The surface that the binder covered, on a MADF domain-containing protein from Neoptera, was mostly helical. Leucines, an alanine and a tryptophan formed a nonpolar patch, with glutamates, an aspartate and arginines around it. Every structure and every effect on binding described here was computed, so each is a plausible estimate and none is a measurement.

Target sequence: MTQRLWLAEFIELYRNEPCLWQNKSKEYHDRERKSAAYKVLLEKIKEIDSTATIDTVKNKINTLRCTFKKEVLKVKSSQRSGSGKDDIYIPKLWYYDLLQFLTDQEVPRSSRSNISKDDEETNDVSK

Starting minibinder, 87 residues: SEEERLIAQYRKKLRAKLAELVNLNQPREKFEKRAARLFKLLAKVKKRLGKNPKARHMIQMWHLLAAIVAEDYIEEQKKKAAEAQNQ

In silico complex, binder last:
């Protein structure tokens, strides 16, 4: 199985656990559902790393979210530059479209002050 | 739900079809026929379940994976051609 197949399946599993990314859902605040969701993703990571822990899962998710957000900003910045279609940034992440469900949660960012909170809370370095 | 059950069944079928494509040593004609069957299955899933958000994500994922496997196949064929020239 290629590393890309594994990653795509991991992203699908992540999407199927809304408690880990859907801020407006009641599941997002349910610690027991989150714990069960992390265990599902842990079993997937153990397919390629038998020593993985819950912290391994949290770090993987955080990396995916941060990398994806940076790509989203590059695309949006290129659209505001207004040079035409030929100047639109094309995402370099092969899995970019698989993570679009994360952008469906960005409605309350009209003032820009709310963006940094989401990133900083997912970047808890103690984990 | 009935749609979630169908999605799970189609996911298994899609995975089996993709597994037929990962053999990078198969002849081009065989690879192309298997790829065509995979895309026919994706079209069937889209027609039956295309309004379901989970199904749309699954279709998108398997299209992307099919493209990756096709790229892997092309790269392996280029590698074999280069090795044959260097003998």
């Amino acid at each position: 199985m290629t590393q890309r197949l594994w990653l795509a399946e991991f992203i699908e599993l992540y999407r199927n656990e809304p408690c880990l990314w859907q801020n407006k859902s009641k599941e997002y605040h349910d610690r027991e559902r989150k714990s069960a969701a992390y265990k599902v993703l842990l079993e997937k990571i153990k397919e390629i790393d038998s020593t993985a822990t819950i912290d391994t899962v949290k770090n993987k998710i955080n990396t995916l979210r941060c990398t994806f957000k940076k790509e989203v900003l590059k695309v949006k910045s290129s659209q505001r530059s207004g040079s035409g279609k030929d100047d639109i940034y094309i995402p370099k992440l092969w899995y970019y479209d698989l993570l679009q469900f994360l952008t469906d949660q960005e409605v309350p960012r009209s003032s820009r002050s709310n963006i940094s909170k989401d990133d900083e809370e997912t970047n808890d370095v103690s984990k | 739900s009935e749609e979630e059950r169908l999605i799970a069944q189609y996911r298994k079928k899609l995975r089996a079809k993709l597994a037929e494509l990962v053999n990078l040593n198969q002849p081009r004609e065989k690879f192309e026929k298997r790829a065509a069957r995979l895309f026919k299955l994706l079209a069937k899933v889209k027609k039956r379940l295309g309004k379901n958000p989970k199904a749309r994500h699954m279709i998108q994922m398997w299209h992307l994976l099919a493209a990756i496997v096709a790229e892997d196949y092309i790269e392996e064929q280029k590698k074999k051609a280069a090795e044959a020239q260097n003998q």

The binder's third helix lay across the patch. Its M61 rested against target A8, E12 and L98, W62 against L5, L64 against W94 and L98, L65 against L5 and A8, and I68 against R4 and W94, while H57 met the target's E12 and R15. From the binder's first helix, L18 reached target L5, and R11 and R15 formed salt bridges with target E12 and E9, respectively. All substitutions were in the binder, and each trial was built on and compared with the best design so far, called the template.

In trial 1, R11K reduced predicted binding. The arginine had lain along target E12 and paired with its carboxylate, whereas the lysine variant could not be placed reliably. Since lysine kept the charge, arginine's reach or its broad, hydrogen-bonding guanidinium group probably mattered too.

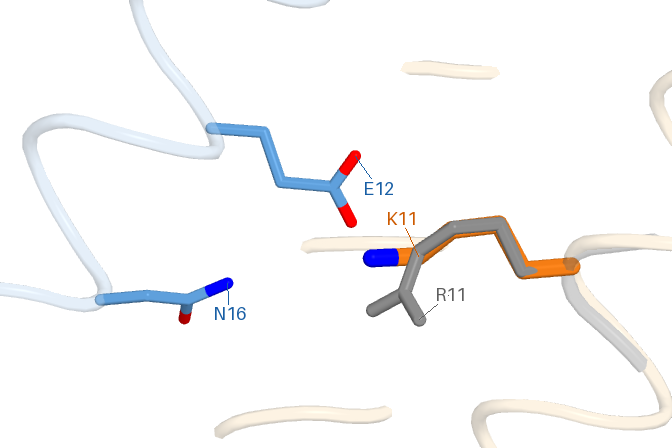
R11K overlaid on the earlier pose, with the old side chain gray, the new one orange, and target E12 and N16 blue. Dashes in these pictures mark polar contacts in a single prediction; a bond that most other predictions lack is treated as absent in the text.

With R15D in trial 2, the modelled interface deteriorated sharply. Binder R15 had formed a salt bridge with target E9, and no dependable arrangement emerged for the variant. Aspartate presumably replaced that attraction with repulsion.

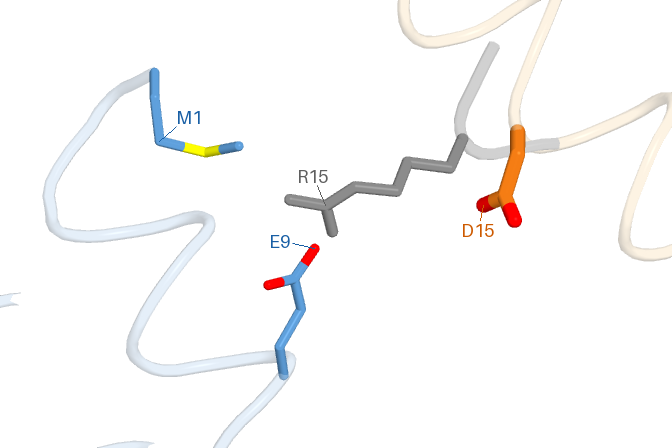
R15D beside target M1 and E9.

Trial 3 combined M61K and L65M, and predicted binding was greatly reduced. The original residues had together covered target L5, A8, E12 and L98; where their replacements sat was uncertain. Burying a lysine's charge is generally costly, but this trial could not separate the two substitutions.

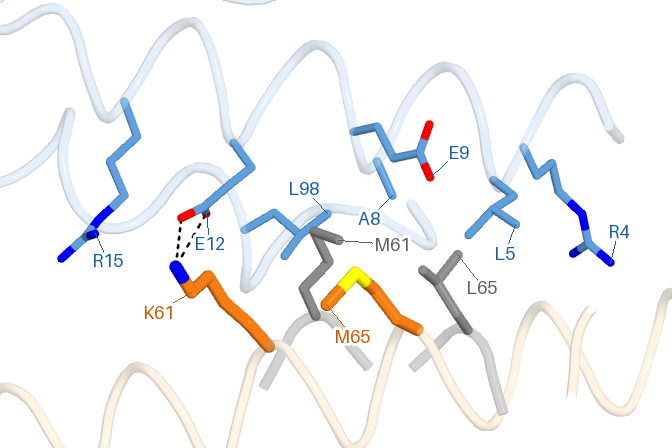
M61K and L65M among target residues including L5, A8, E12 and L98.

Q60A, in trial 4, was predicted to be harmful. This third-helix glutamine had only grazed target D97, yet the alanine variant had no trustworthy placement. So faint a contact did not readily explain the loss.

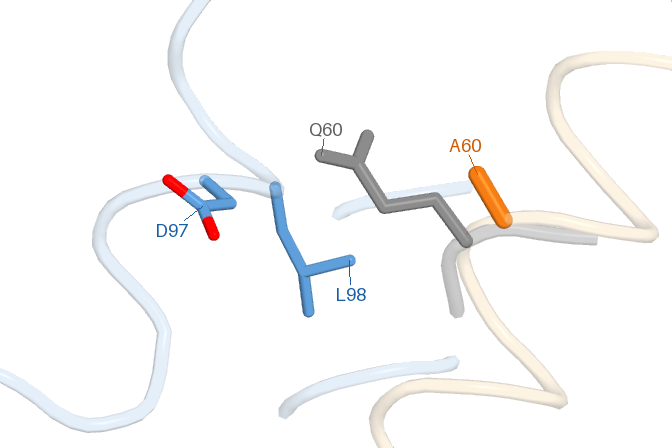
Q60A near target D97 and L98.

Trial 5 introduced R11L, and the modelled interface deteriorated. The new contacts were unclear, but leucine could not have reproduced arginine's salt bridge with target E12. Nonpolar bulk alone seemed insufficient opposite this glutamate.

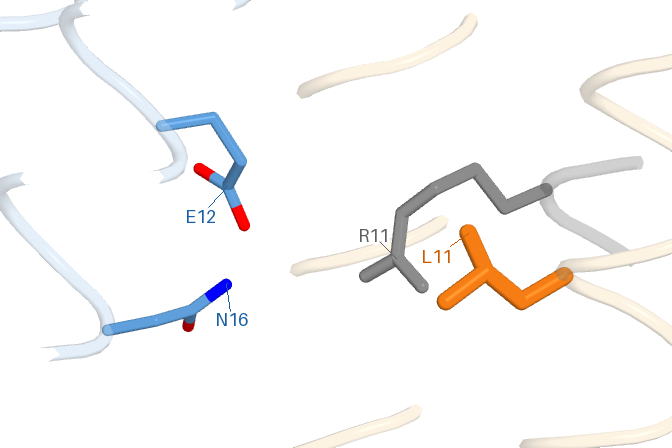
R11L with target E12 and N16.

Predicted binding was reduced by R15W in trial 6. An uncharged ring replaced the partner of target E9, and the binder's position became uncertain. Whatever surface tryptophan offered apparently did not repay the lost charge pairing.

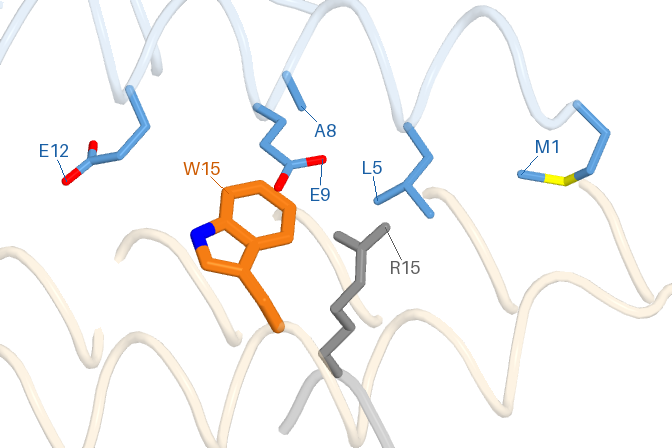
R15W with target M1, L5, A8, E9 and E12.

In trial 7, R15L was predicted to be very harmful. Leucine had neither the length nor the charge to take over the salt bridge to target E9, a likely reason for the loss. With neither variant reliably placed, contacts could not show why it fared worse than tryptophan.

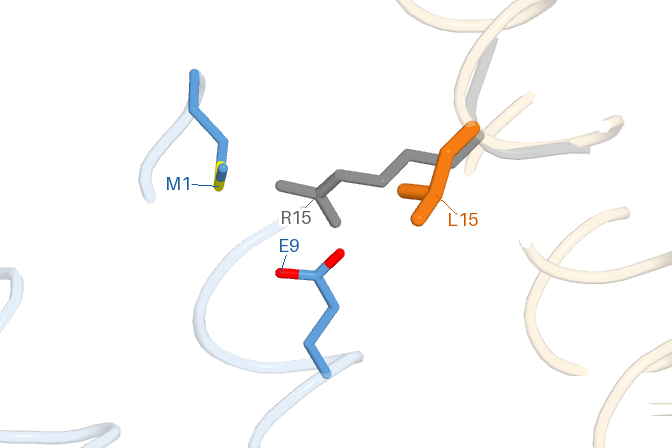
R15L overlaid on the earlier pose, near target M1 and E9.

Trial 8 paired R11E with R15A, and the modelled interface deteriorated severely. The arginines that had engaged target E12 and E9 were gone, and no convincing complex was predicted. The new glutamate may also have repelled E12, although each substitution's share was unknown.

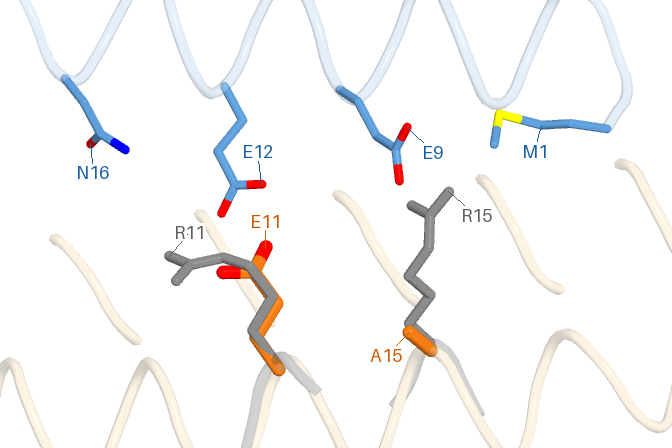
R11E and R15A overlaid on the earlier pose, with target M1, E9, E12 and N16.

M61N greatly reduced predicted binding in trial 9. Methionine had stretched between target A8, E12 and L98, while the asparagine variant's geometry was unresolved. A short polar amide probably could not fill the space taken by a long, flexible, nonpolar chain.

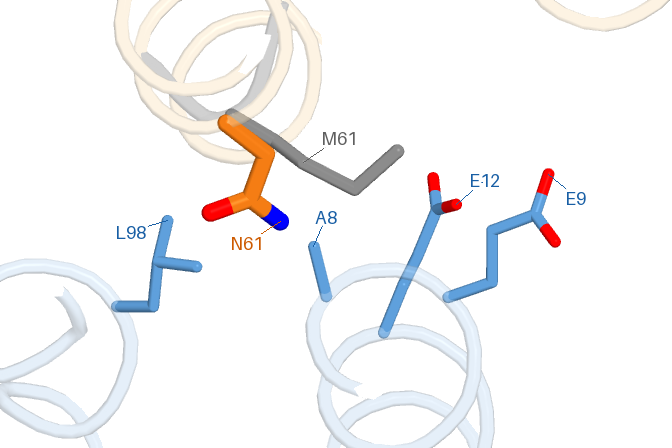
M61N overlaid on the earlier pose, among target A8, E9, E12 and L98.

Together, R15W and H57N were predicted to be harmful in trial 10. They removed the salt bridge to target E9 and the ring that had leaned on target E12 and R15, leaving the docking in doubt. R15W had been harmful alone, so the effect of H57N remained unclear.

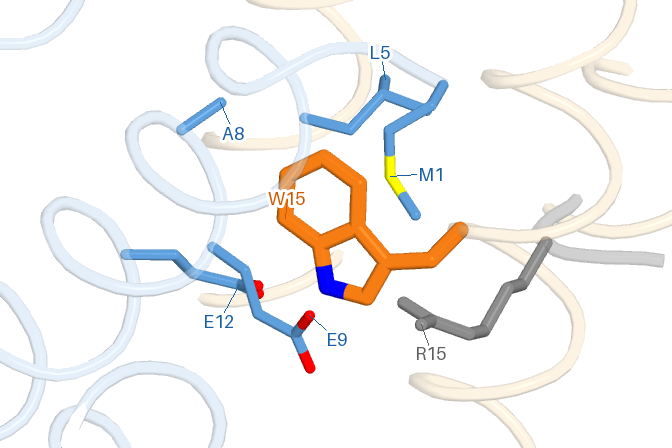
The R15W substitution of this pair, with target M1, L5, A8, E9 and E12.

With W62Y in trial 11, the modelled interface improved. Tryptophan had pressed against target L5, whereas tyrosine only brushed L5 and E9. New contacts appeared elsewhere: binder R15 with target L5, binder Q60 with target L98, and binder M61 with target E9. The smaller aromatic ring may have let its neighbours settle closer, so a residue's own contacts were an incomplete guide to its value. This variant became the template.

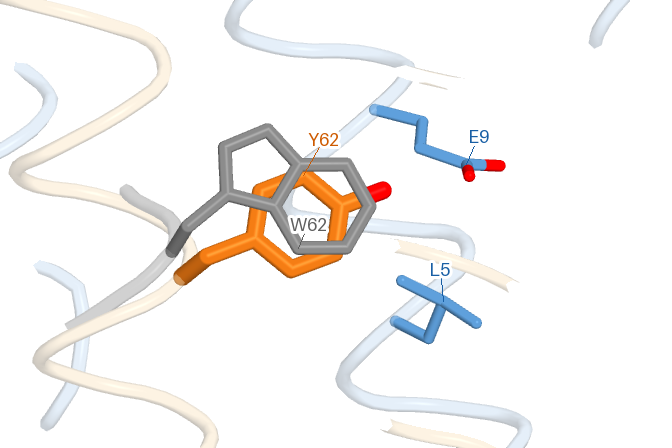
W62Y beside target L5 and E9.

Trial 12 combined M61E and L65Y, and predicted binding was essentially unchanged. Methionine had touched target A8, E9, E12 and L98, but glutamate kept only E12, close to a like charge. At binder position 65, contacts moved from target R4, L5 and W94 to L5, A8 and E9.

The binder also shifted. Its R11 and R15 lost their salt bridges, its E71 gained one with target R4, and its L24 and V69 reached target T2 and L5, respectively. Gains and losses apparently cancelled in this different arrangement, and the template was retained.

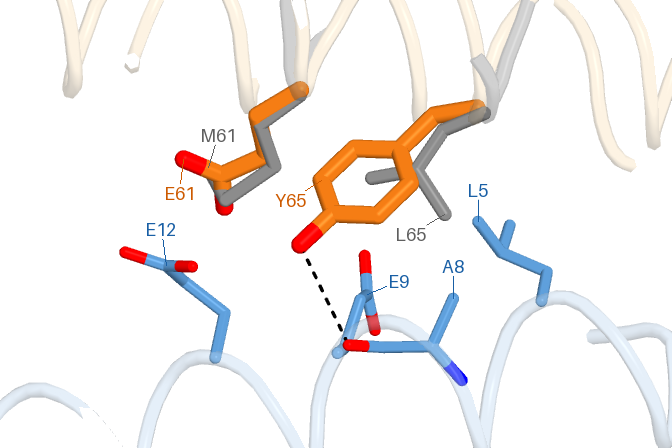
L65Y and M61E with target L5, A8, E9 and E12, the old binder overlaid on the new pose.

In trial 13, F39Y and I74A together improved predicted binding. Neither position 39 in the second helix nor position 74 in the third touched the target consistently, before or after, so contacts did not explain the gain. An effect on the binder's own fold was possible, but neither substitution could be credited alone. Both were carried into the template.

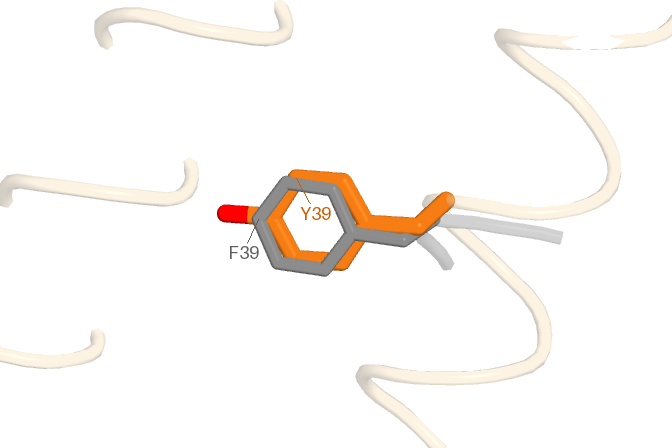
F39Y, with no target residue near enough to be drawn.

Q60E was predicted to be very harmful in trial 14. In this template the glutamine lay against target D97 and L98, while glutamate held no lasting contact. Binder L64 also lost target W94, and binder L65 lost target R4 and L5, although binder D72 gained a salt bridge with R4. Because glutamate is nearly the same shape as glutamine, repulsion from D97 was the likely source of the disturbance.

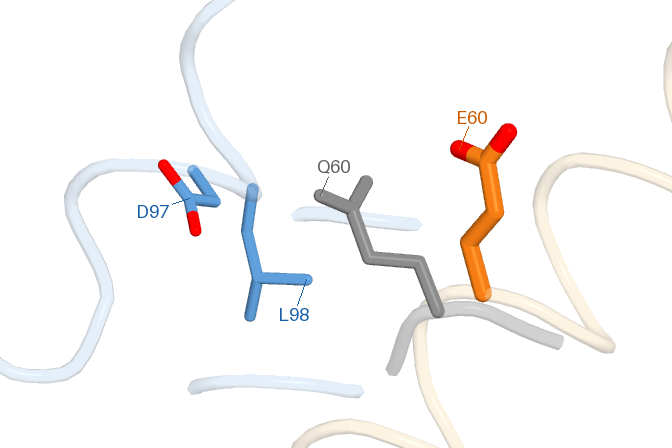
Q60E near target D97 and L98.

Trial 15 introduced R15H, and the modelled interface deteriorated markedly. Arginine had both lain against target E9 and formed a salt bridge with it, despite the nearby positive charge of target K44. Histidine made only a hydrogen bond to E9, and binder H57, Q60 and L65 lost their respective contacts with target E12, L98 and R4. A shorter, mostly neutral side chain seemed a poor anchor here.

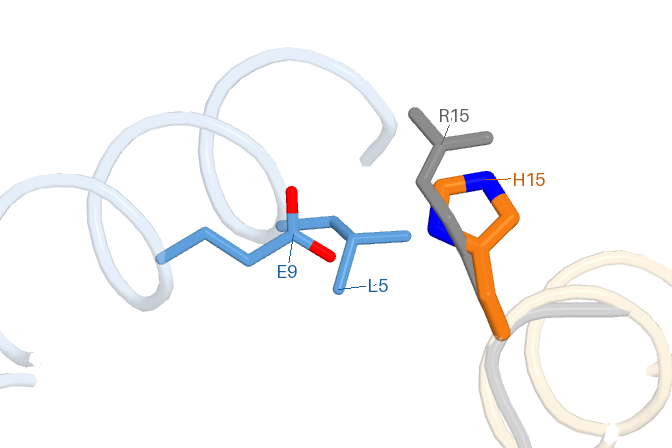
R15H with target L5 and E9, the old binder overlaid on the new pose.

R15K reduced predicted binding in trial 16. Lysine preserved the salt bridge with target E9 but lacked arginine's close packing against that residue. The loss was smaller than with histidine, suggesting that charge supplied part of what this position needed and arginine's shape supplied more.

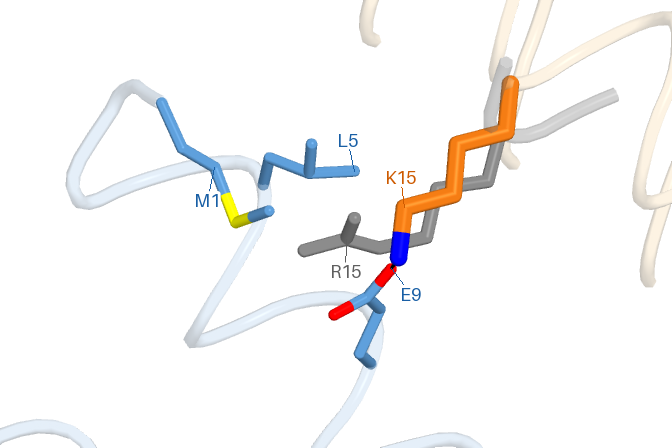
R15K beside target M1, L5 and E9.

With R11N and V69M in trial 17, predicted binding fell steeply. Asparagine gave up the salt bridge to target E12 and found no stable partner, while third-helix position 69 switched from target M1 to L5. Binder H57, Q60 and L64 lost contact with target E12, L98 and W94, respectively, though binder D72 paired with target R4. Earlier results at position 11 made R11N a plausible contributor, but V69M was not tested alone.

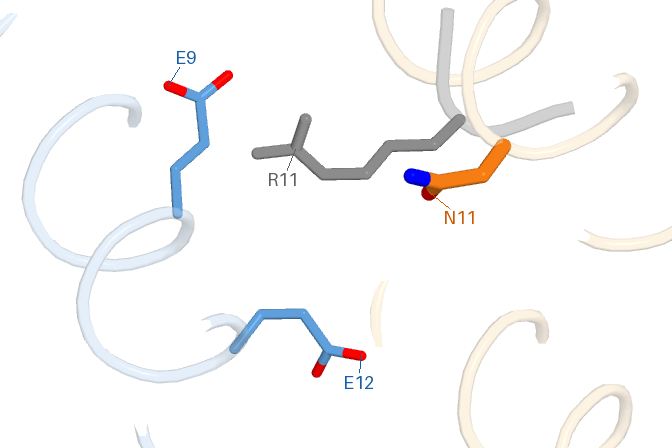
R11N near target E9 and E12.

V69I, in trial 18, was predicted to be helpful. Valine and isoleucine both rested against target M1. Isoleucine kept the branched shape and added a carbon, which perhaps fitted the methionine more snugly, although no new partner appeared to confirm this. The substitution joined the template.

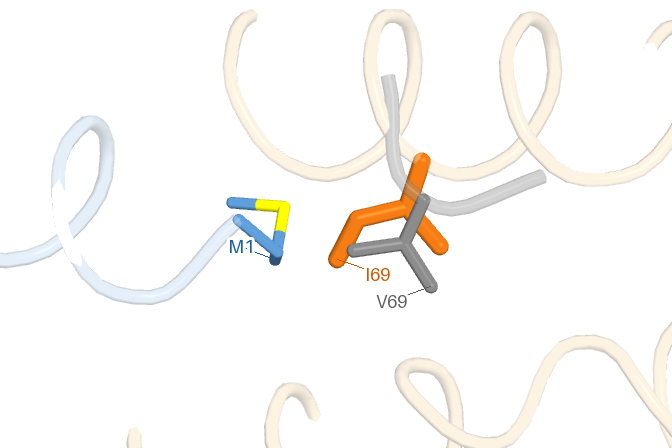
V69I beside target M1.

Trial 19 made M61K alone, and the modelled interface deteriorated greatly. Methionine had nestled among target A8, E9, E12 and L98, and the lysine variant could not be positioned with any certainty. Even with glutamates nearby, a charged tip probably suited the nonpolar space by A8 and L98 poorly.

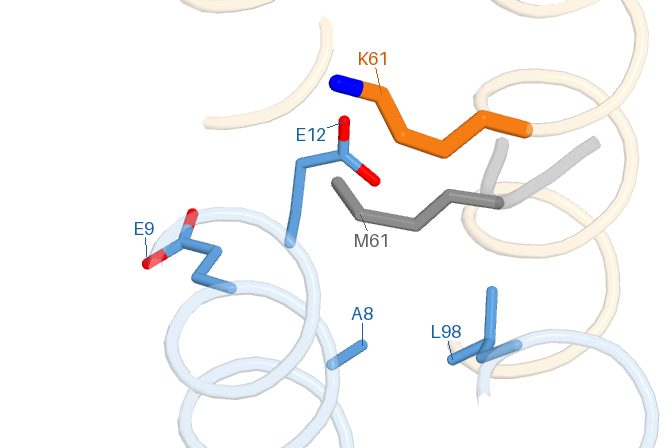
M61K among target A8, E9, E12 and L98.

The best design overall was that of trial 18, carrying F39Y, W62Y, V69I and I74A. Its predicted binding was greatly improved over the start, and its interface was modelled with confidence.

Final sequence: SEEERLIAQYRKKLRAKLAELVNLNQPREKFEKRAARLYKLLAKVKKRLGKNPKARHMIQMYHLLAAIIAEDYAEEQKKKAAEAQNQ

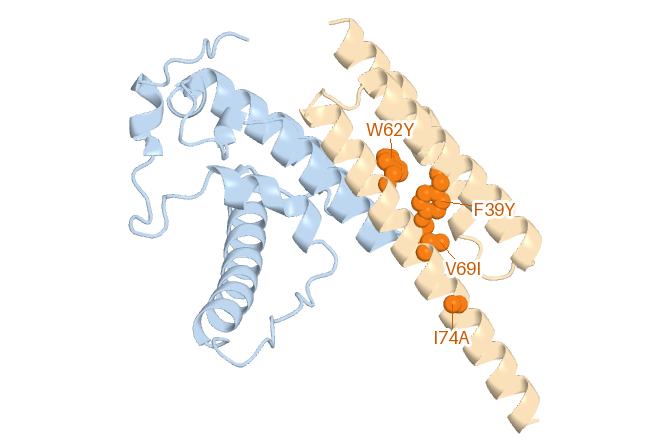
The whole final complex, with the target pale blue, the binder pale orange and the side chains that differ from the start as orange spheres.

Against this target, the predictions favored a largely nonpolar helical face flanked by positive charge. Binder positions 11 and 15 did best as arginines, facing target E12 and E9, and even lysine fell short at each. On the binder's third helix, methionine suited position 61, spanning target A8, E9, E12 and L98, while binder L64, L65 and I68 covered the patch around target L5, A8 and W94, and binder H57 reached target E12, R15, L98 and F101. Those last four binder positions were never varied alone, so their preferences rested mainly on contacts. The predictions also preferred neutral glutamine at binder position 60, tyrosine over tryptophan at 62, and isoleucine over valine at 69, with F39Y and I74A helpful as a pair away from the interface.

The changes to avoid, by these predictions, were replacing either arginine, putting an acidic side chain opposite target E9 or D97, trimming binder Q60 to alanine, and placing lysine or asparagine at binder position 61. Glutamate at 61 was tolerated in its only trial, alongside L65Y and in a shifted pose, but brought no predicted gain.